Interface edits in a minibinder designed against a BFN domain-containing protein

The target is a BFN domain-containing protein from Micrococcaceae.

Target sequence: MTEPRPVPADDVGDVPLSVLGVRVELPEQHHVILLVDPPGRTMVPLWVGAPEAAAAALALEGVRAPRPLTHELLLAAVDALGAEVVRVRLTEVRDEVVHAELVLSTGARVDARASDAVVVALRADAPVLGSPAVLADAGMPARTGEEDAGQERAVEDFRDFLDTVRPEDFA

Starting binder sequence: SSSELKSMSVEELAEILAELIENIKSEEDAEVAMEIVEELYKRQVGKPGAEEKLEILKEAYTRLETIKARFQLQ

Predicted complex (target, then binder):
């Protein structure tokens, strides 16, 4: 009478992604949220605007406003209804845009911009997953980031980083 | 203003940046620091051996942006 319930096809092969951080390309000021797979071999860049990057950066640092901002308010509303965001998924790349969804404890799936989904996941302490399609279409080798990370890792803390900015360094 | 920054030497820009960074008190302080970082970046683009300096400046810009965003929260 009971039959096994298949795993939904769109969740098969999902890869957990860690939010590495936010970067900027100067002088154009193009902002990127960088996601990375567990081995650190594949990076998924999310090209975003400055407000989306700021929201992600604040969420990564655990910084909260005195009153809840939009992503926190969304989570509070979901909680008030007796549900929670259990994970977010980057689902596909369509017309050069990474699409995402929030997966609720009710089983509902809510369409979201990739940047909003990532910020919601950070605020909810929920996993971010990348579909096989997103990894194939938007993934890129993280080896450049790994090999160049030594320059970035020489900067451990904002105060220490700023102490390295000297006039002679730019002469 | 941005036109004033373009007329300043690298030494002047670096000194102002160092003073701002030591005591950032407002969103405006962070914004001015970001403008200085961007100007220093533009002057380093294309110079031989500048790759590490350019990465340092991008990281500084990103960190200052986060500081600016903290002030916007009040």
């Amino acid at each position: 009478m009971t039959e096994p319930r298949p795993v939904p096809a769109d969740d098969v092969g999902d890869v957990p992604l860690s939010v590495l951080g936010v970067r900027v390309e100067l002088p154009e000021q193009h902002h990127v949220i960088l996601l990375v797979d567990p081995p650190g071999r594949t990076m998924v860049p999310l090209w975003v605007g400055a407000p989306e990057a700021a929201a992600a950066a604040l969420a990564l640092e655990g910084v909260r406003a005195p009153r809840p901002l939009t992503h926190e308010l969304l989570l509070a509303a979901v909680d008030a209804l007796g549900a929670e965001v259990v994970r977010v998924r980057l689902t596909e790349v369509r017309d050069e845009v990474v699409h995402a969804e929030l997966v609720l404890s009710t089983g509902a799936r809510v369409d979201a911009r990739a940047s909003d989904a990532v910020v919601v996941a950070l605020r909810a302490d929920a996993p971010v997953l990348g579909s096989p399609a997103v990894l194939a279409d938007a993934g890129m080798p993280a080896r450049t980031g790994e090999e160049d990370a030594g320059q970035e890792r020489a900067v451990e803390d904002f105060r220490d980083f700023l102490d390295t900015v000297r006039p002679e360094d730019f002469a | 203003s941005s036109s004033e920054l373009k007329s300043m030497s690298v030494e002047e820009l670096a000194e102002i940046l160092a003073e701002l960074i030591e005591n950032i008190k407002s969103e405006e302080d962070a914004e001015v620091a970001m403008e200085i970082v961007e100007e220093l970046y533009k002057r380093q683009v294309g110079k031989p051996g500048a790759e590490e300096k350019l990465e340092i400046l991008k990281e500084a810009y990103t960190r200052l942006e986060t500081i600016k965003a903290r002030f916007q929260l009040q």

All structures and binding changes here are computed predictions, not laboratory measurements.

The first design changes binder Tyr41 to Lys, Ile56 to Val and Lys58 to Arg, and ranks far lower than the starting sequence. Originally, Tyr41 hydrogen-bonds to the backbone of target Leu26 and lies against that residue, Ile56 meets target Phe161, and Lys58 forms a salt bridge with target Glu25. The variant cannot be placed reliably, so losing the tyrosine is only a plausible cause. The starting binder remains the parent sequence, on which further edits are made.

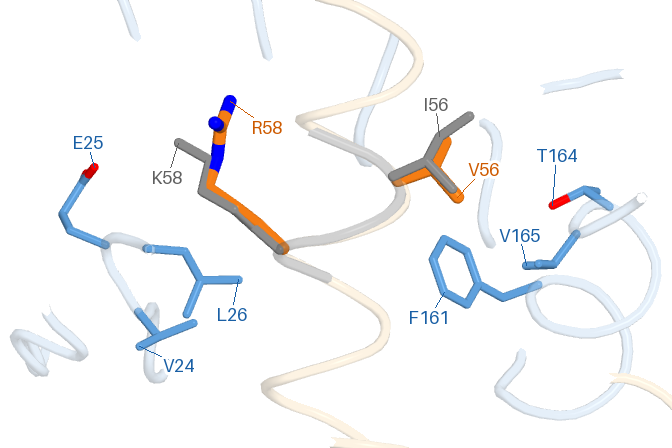
Ile56 to Val and Lys58 to Arg, overlaid on the parent pose near target Glu25, Leu26 and Phe161, with old side chains gray, new ones orange and target residues blue. In every panel, a dashed line is a polar contact in that particular model; the text goes by what most predictions agree on, which may be fewer bonds.

Changing Glu38 to Leu, Lys42 to Asn and Leu73 to Ala is predicted to weaken binding greatly. In the parent sequence, Glu38 hydrogen-bonds to target Gln29, Lys42 rests on target Pro27, and Leu73 covers target Leu58 and Ala65. Shortening residues 42 and 73 may sacrifice packing, but there is no dependable pose to check this against. The edits are dropped.

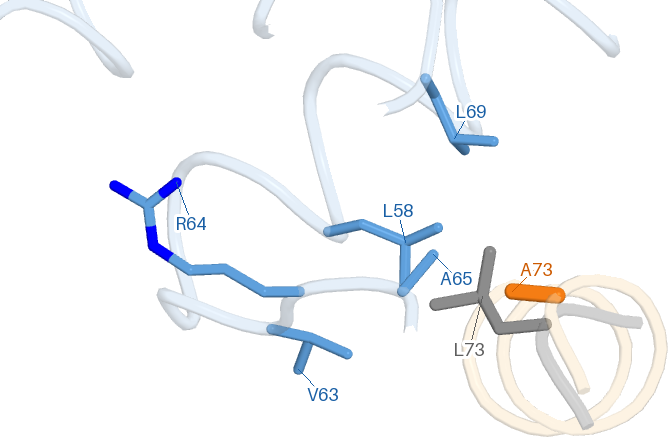
Leu73 to Ala, overlaid on the parent pose beside target Leu58 and Ala65.

With Lys58 to Thr, Arg63 to Lys and Phe71 to Tyr, all in binder helix 4, the design comes out ahead in the prediction. Thr58 gives up the salt bridge and only grazes target Arg23 through Leu26. Lys63 brushes target Val155, and residue 71 has no steady contact before or after. The binder shifts, bringing its Glu11 onto target Pro167, Leu17 onto target Leu162 and Tyr41 onto target Pro27. This repositioning may explain the gain better than the edited residues' own contacts. The design becomes the parent sequence.

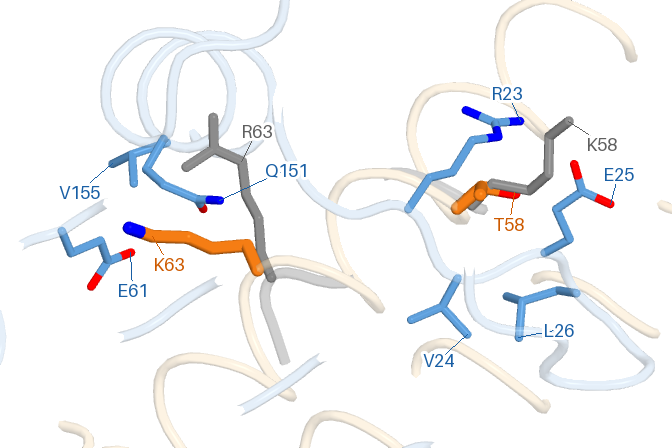
Arg63 to Lys and Lys58 to Thr, with target Arg23 through Leu26, Glu61 and Val155.

Glu38 to Leu, Glu59 to Leu and Arg70 to Ile together are predicted to strengthen binding. In helix 3, residue 38 exchanges its hydrogen bond to target Gln29 for nonpolar contact with target Pro27. Leu59 removes a negative charge near target Asp157, perhaps relieving repulsion. Ile70 loses the salt bridge to target Glu61 but stays against target Val63, a suitable hydrophobic partner. Binder Leu40 also reaches target Phe170. No edit can be credited alone, and all three enter the parent sequence.

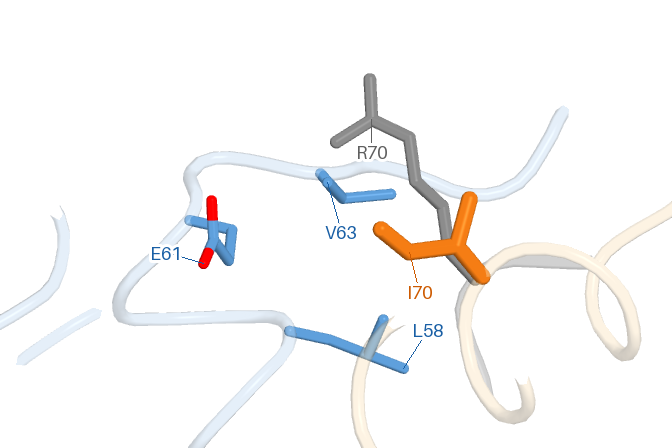
Arg70 to Ile beside target Leu58, Glu61 and Val63.

The design carrying Gln44 to Ala, Lys47 to Gln and Thr58 to Ala ranks lower and is set aside. Ala44 still touches target Phe170, but loop residue 47 no longer hydrogen-bonds to that residue's backbone. Residue 58 moves from target Arg23 to target Leu26, and binder Glu55 loses its salt bridge to target Arg23. These polar losses may outweigh the new contacts.

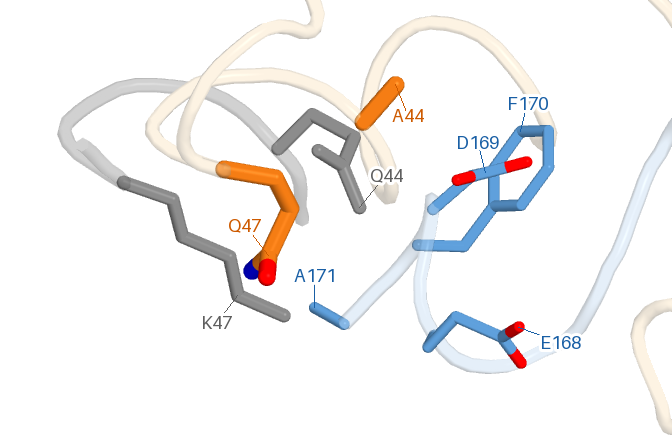
Lys47 to Gln and Gln44 to Ala, with target Asp169, Phe170 and Ala171.

Editing Ile24 to Val, Ile56 to Leu and Leu57 to Tyr leaves the ranking about level. Residue 24 makes no lasting target contact. In a shifted pose, Leu56 keeps target Phe161 and adds target Asp169 and Phe170, while Tyr57 leaves target Phe161 to hydrogen-bond with the backbone of target Phe170. Binder Glu11 and Ile21 lose their packing, possibly offsetting these gains. The parent sequence is retained.

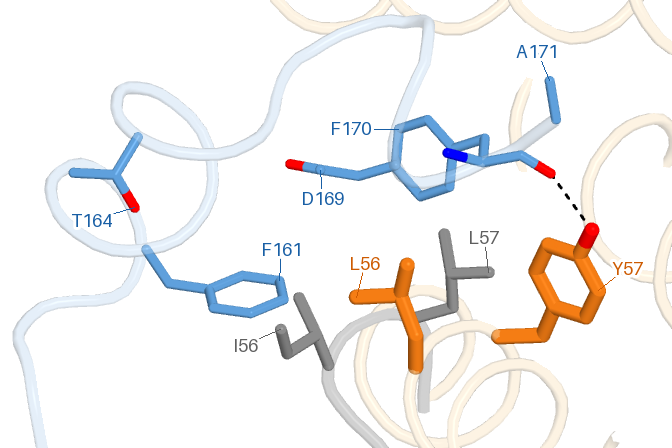
Ile56 to Leu and Leu57 to Tyr near target Phe161, Asp169 and Phe170.

Leu5 to Tyr, Glu52 to Ala and Ile56 to Leu make little difference to predicted binding and are not adopted. Neither residue 5 nor residue 52 engages the target steadily, and leucine, similar to isoleucine in size and hydrophobicity, preserves the contact with target Phe161.

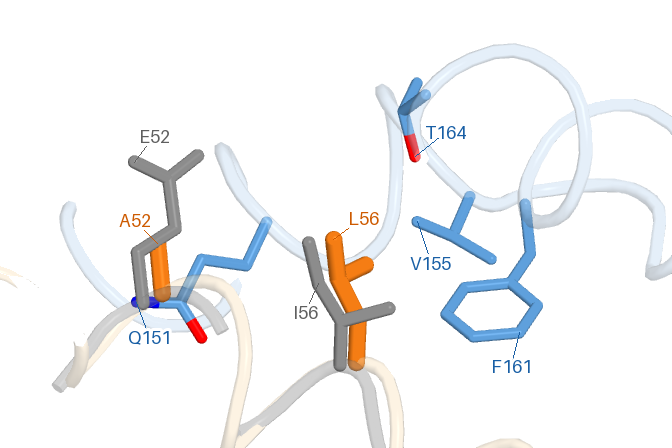
Ile56 to Leu and Glu52 to Ala, with target Val155 and Phe161.

A design with Glu11 to Gly, Tyr61 to Gly and Ile70 to Glu comes out far behind in the prediction and is discarded. In the parent sequence, Glu11 touches target Pro167, Ile70 meets target Val63, and Tyr61 lies across target Val24, Leu26 and Gln29, hydrogen-bonding to the last. Glycine removes side-chain packing and can destabilize helices, while glutamate puts charge at a nonpolar contact. Any of these could explain why no reliable pose emerges.

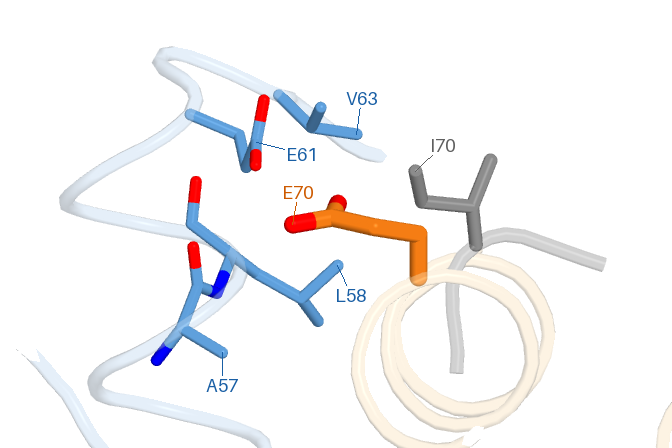
Ile70 to Glu, overlaid on the parent pose near target Leu58, Glu61 and Val63.

Shortening Leu38 to Ala, Leu59 to Ala and Glu65 to Asp is predicted to weaken binding. Asp65 keeps the hydrogen bond to target His31, and residue 59 remains peripheral. Ala38 and binder Lys42, however, both lose target Pro27, and binder Thr62 loses target Val24. Reduced packing is a likely cost, and the parent sequence stands.

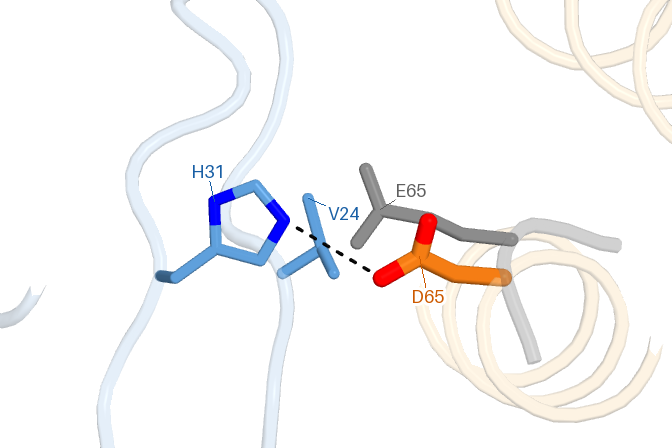
Glu65 to Asp beside target Val24 and His31.

With Lys47 to Arg, Glu55 to Leu and Ile56 to Gly, the design ranks far lower. Each edit removes an interaction: the backbone hydrogen bond to target Phe170, the salt bridge to target Arg23 and the packing against target Phe161, respectively. Their contributions cannot be separated, and none is kept.

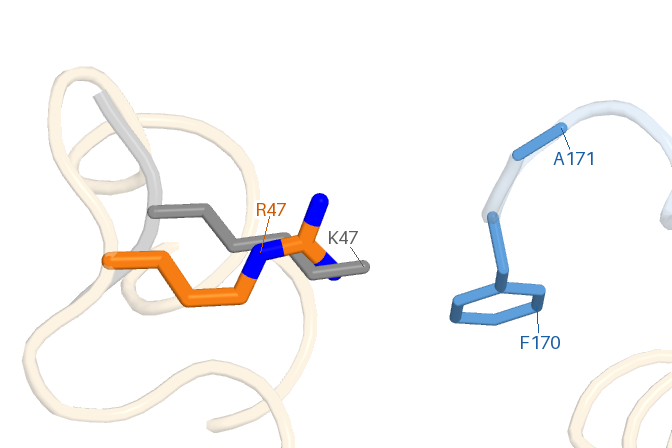
Lys47 to Arg, with target Phe170 and Ala171.

Changing Glu11 to Lys, Leu57 to Tyr and Ile70 to Asp is predicted to weaken binding sharply. The original residues contact target Pro167, Phe161 and Val63, respectively, but the variant's placement is uncertain. Because Tyr57 is tolerated in an earlier combination, suspicion falls on the charge reversal at residue 11 or on placing aspartate near target Val63 and the acidic target Glu61. The parent sequence is unchanged.

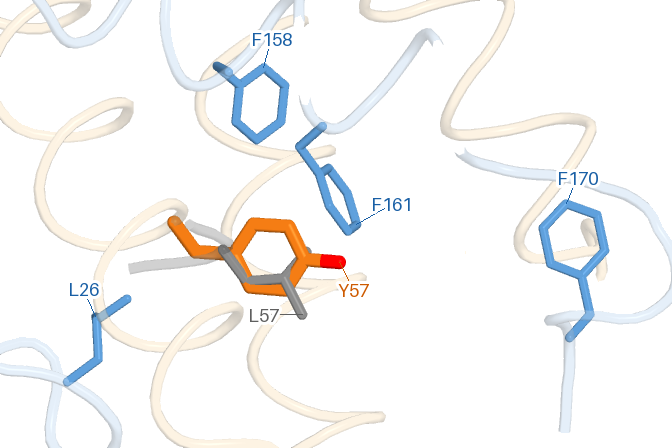
Leu57 to Tyr among target Phe158, Phe161 and Phe170.

The combination of Lys47 to Gln, Ile56 to Leu and Thr58 to Val comes out behind in the prediction and is dropped. Val58 keeps target Arg23 and adds target Leu26, but Gln47 disengages and Leu56 slips from target Phe161 to target Asp157. Since Leu56 also appears in designs that rank level, the lost bond from Lys47 to target Phe170 is a reasonable suspect.

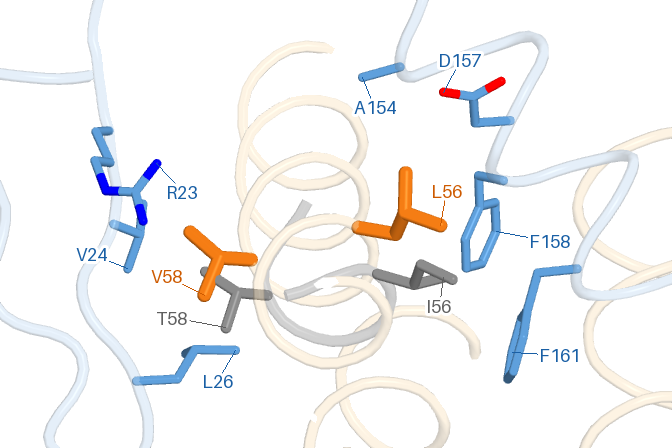
Ile56 to Leu and Thr58 to Val, with target Arg23, Leu26, Asp157 and Phe161.

Val10 to Trp, Lys47 to Phe and Tyr61 to Val give a design that ranks far lower and is not kept. Tryptophan may crowd the site where Val10 meets target Pro167 and Phe170, and the other edits remove the groups that hydrogen-bond to target Phe170 and Gln29. Without a trustworthy pose, these explanations remain tentative.

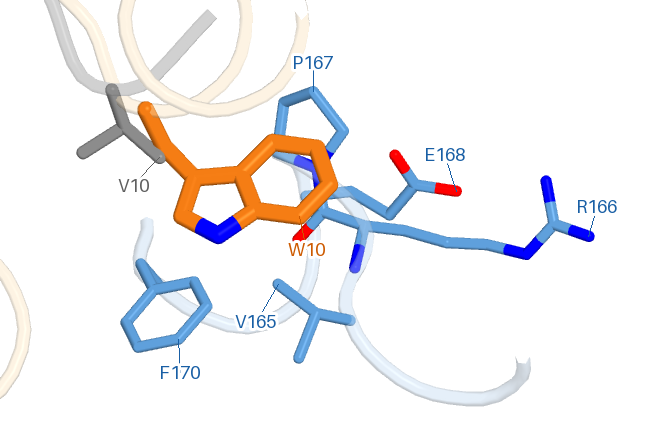
Val10 to Trp, overlaid on the parent pose near target Pro167 and Phe170.

Editing Gln44 to Phe, Tyr61 to Leu and Ile70 to Leu puts the design far behind in the prediction. Leu61 lacks the ring and hydroxyl that tyrosine presents to target Val24, Leu26 and Gln29. The other edits reshape side chains facing target Phe170 and Val63. The modelled complex is too uncertain to show which matters most, and the parent sequence stays.

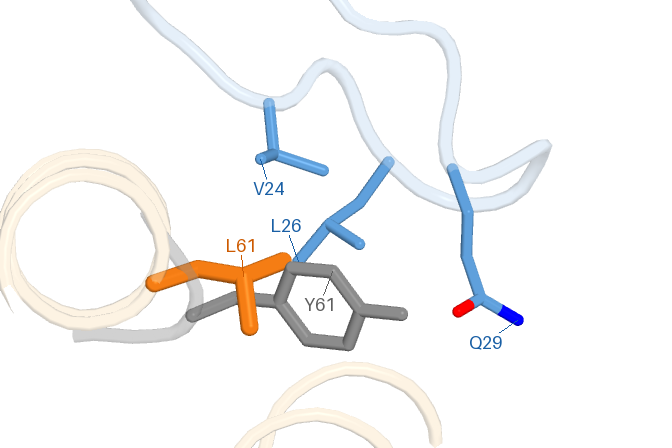
Tyr61 to Leu beside target Val24, Leu26 and Gln29.

A design with Leu40 to Trp, Lys63 to Glu and Ile70 to Met ranks far lower. Trp40 still meets target Phe170 and Met70 spreads across target Leu58, Glu61 and Val63, but Glu63 loses target Val155. The binder shifts, pulling its Val10, Glu11 and Ile21 off target Phe170, Pro167 and Phe158, respectively. The added bulk or reversed charge may displace helix 2, and the edits are rejected.

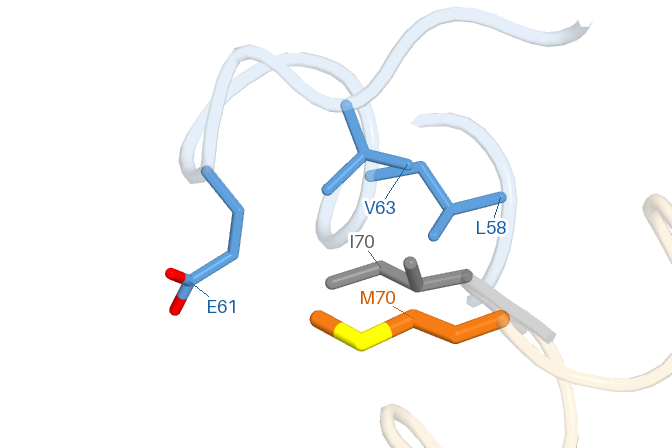
Ile70 to Met near target Leu58, Glu61 and Val63.

The best design overall is the fourth, which carries Glu38 to Leu, Lys58 to Thr, Glu59 to Leu, Arg63 to Lys, Arg70 to Ile and Phe71 to Tyr. It ranks far higher than the start, and its interface is predicted with confidence.

Final binder sequence: SSSELKSMSVEELAEILAELIENIKSEEDAEVAMEIVLELYKRQVGKPGAEEKLEILTLAYTKLETIKAIYQLQ

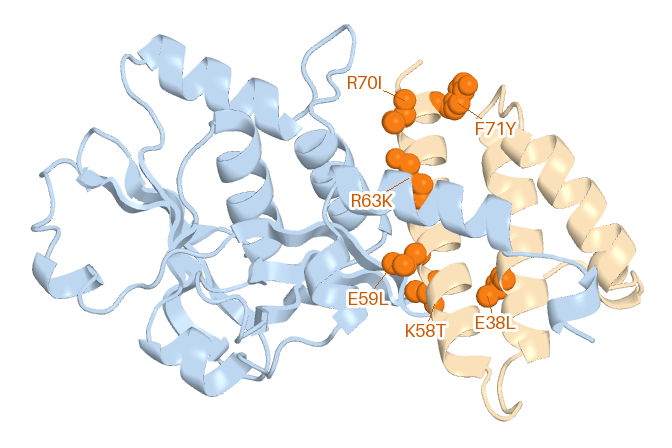
The final complex, with the target pale blue, the binder pale orange and side chains that differ from the start as orange spheres.

Although grouped edits leave individual roles uncertain, the predictions favor tyrosines at binder positions 41 and 61, combining packing with hydrogen bonds around target Leu26 and Gln29. They favor moderately sized hydrophobic side chains elsewhere: Leu38 on target Pro27, Val10 and Leu40 on target Phe170, Ile56 and Leu57 on target Phe161, Ile70 on target Val63, and Leu73 on target Leu58. Polar support comes from Lys47 at the backbone of target Phe170, Glu55 at target Arg23 and Glu65 at target His31. The predictions disfavor combinations that replace Tyr41, Tyr61 or Lys47, trim packing residues to glycine or alanine, put tryptophan at position 10 or 40, or place acidic residues at positions 59, 63 or 70.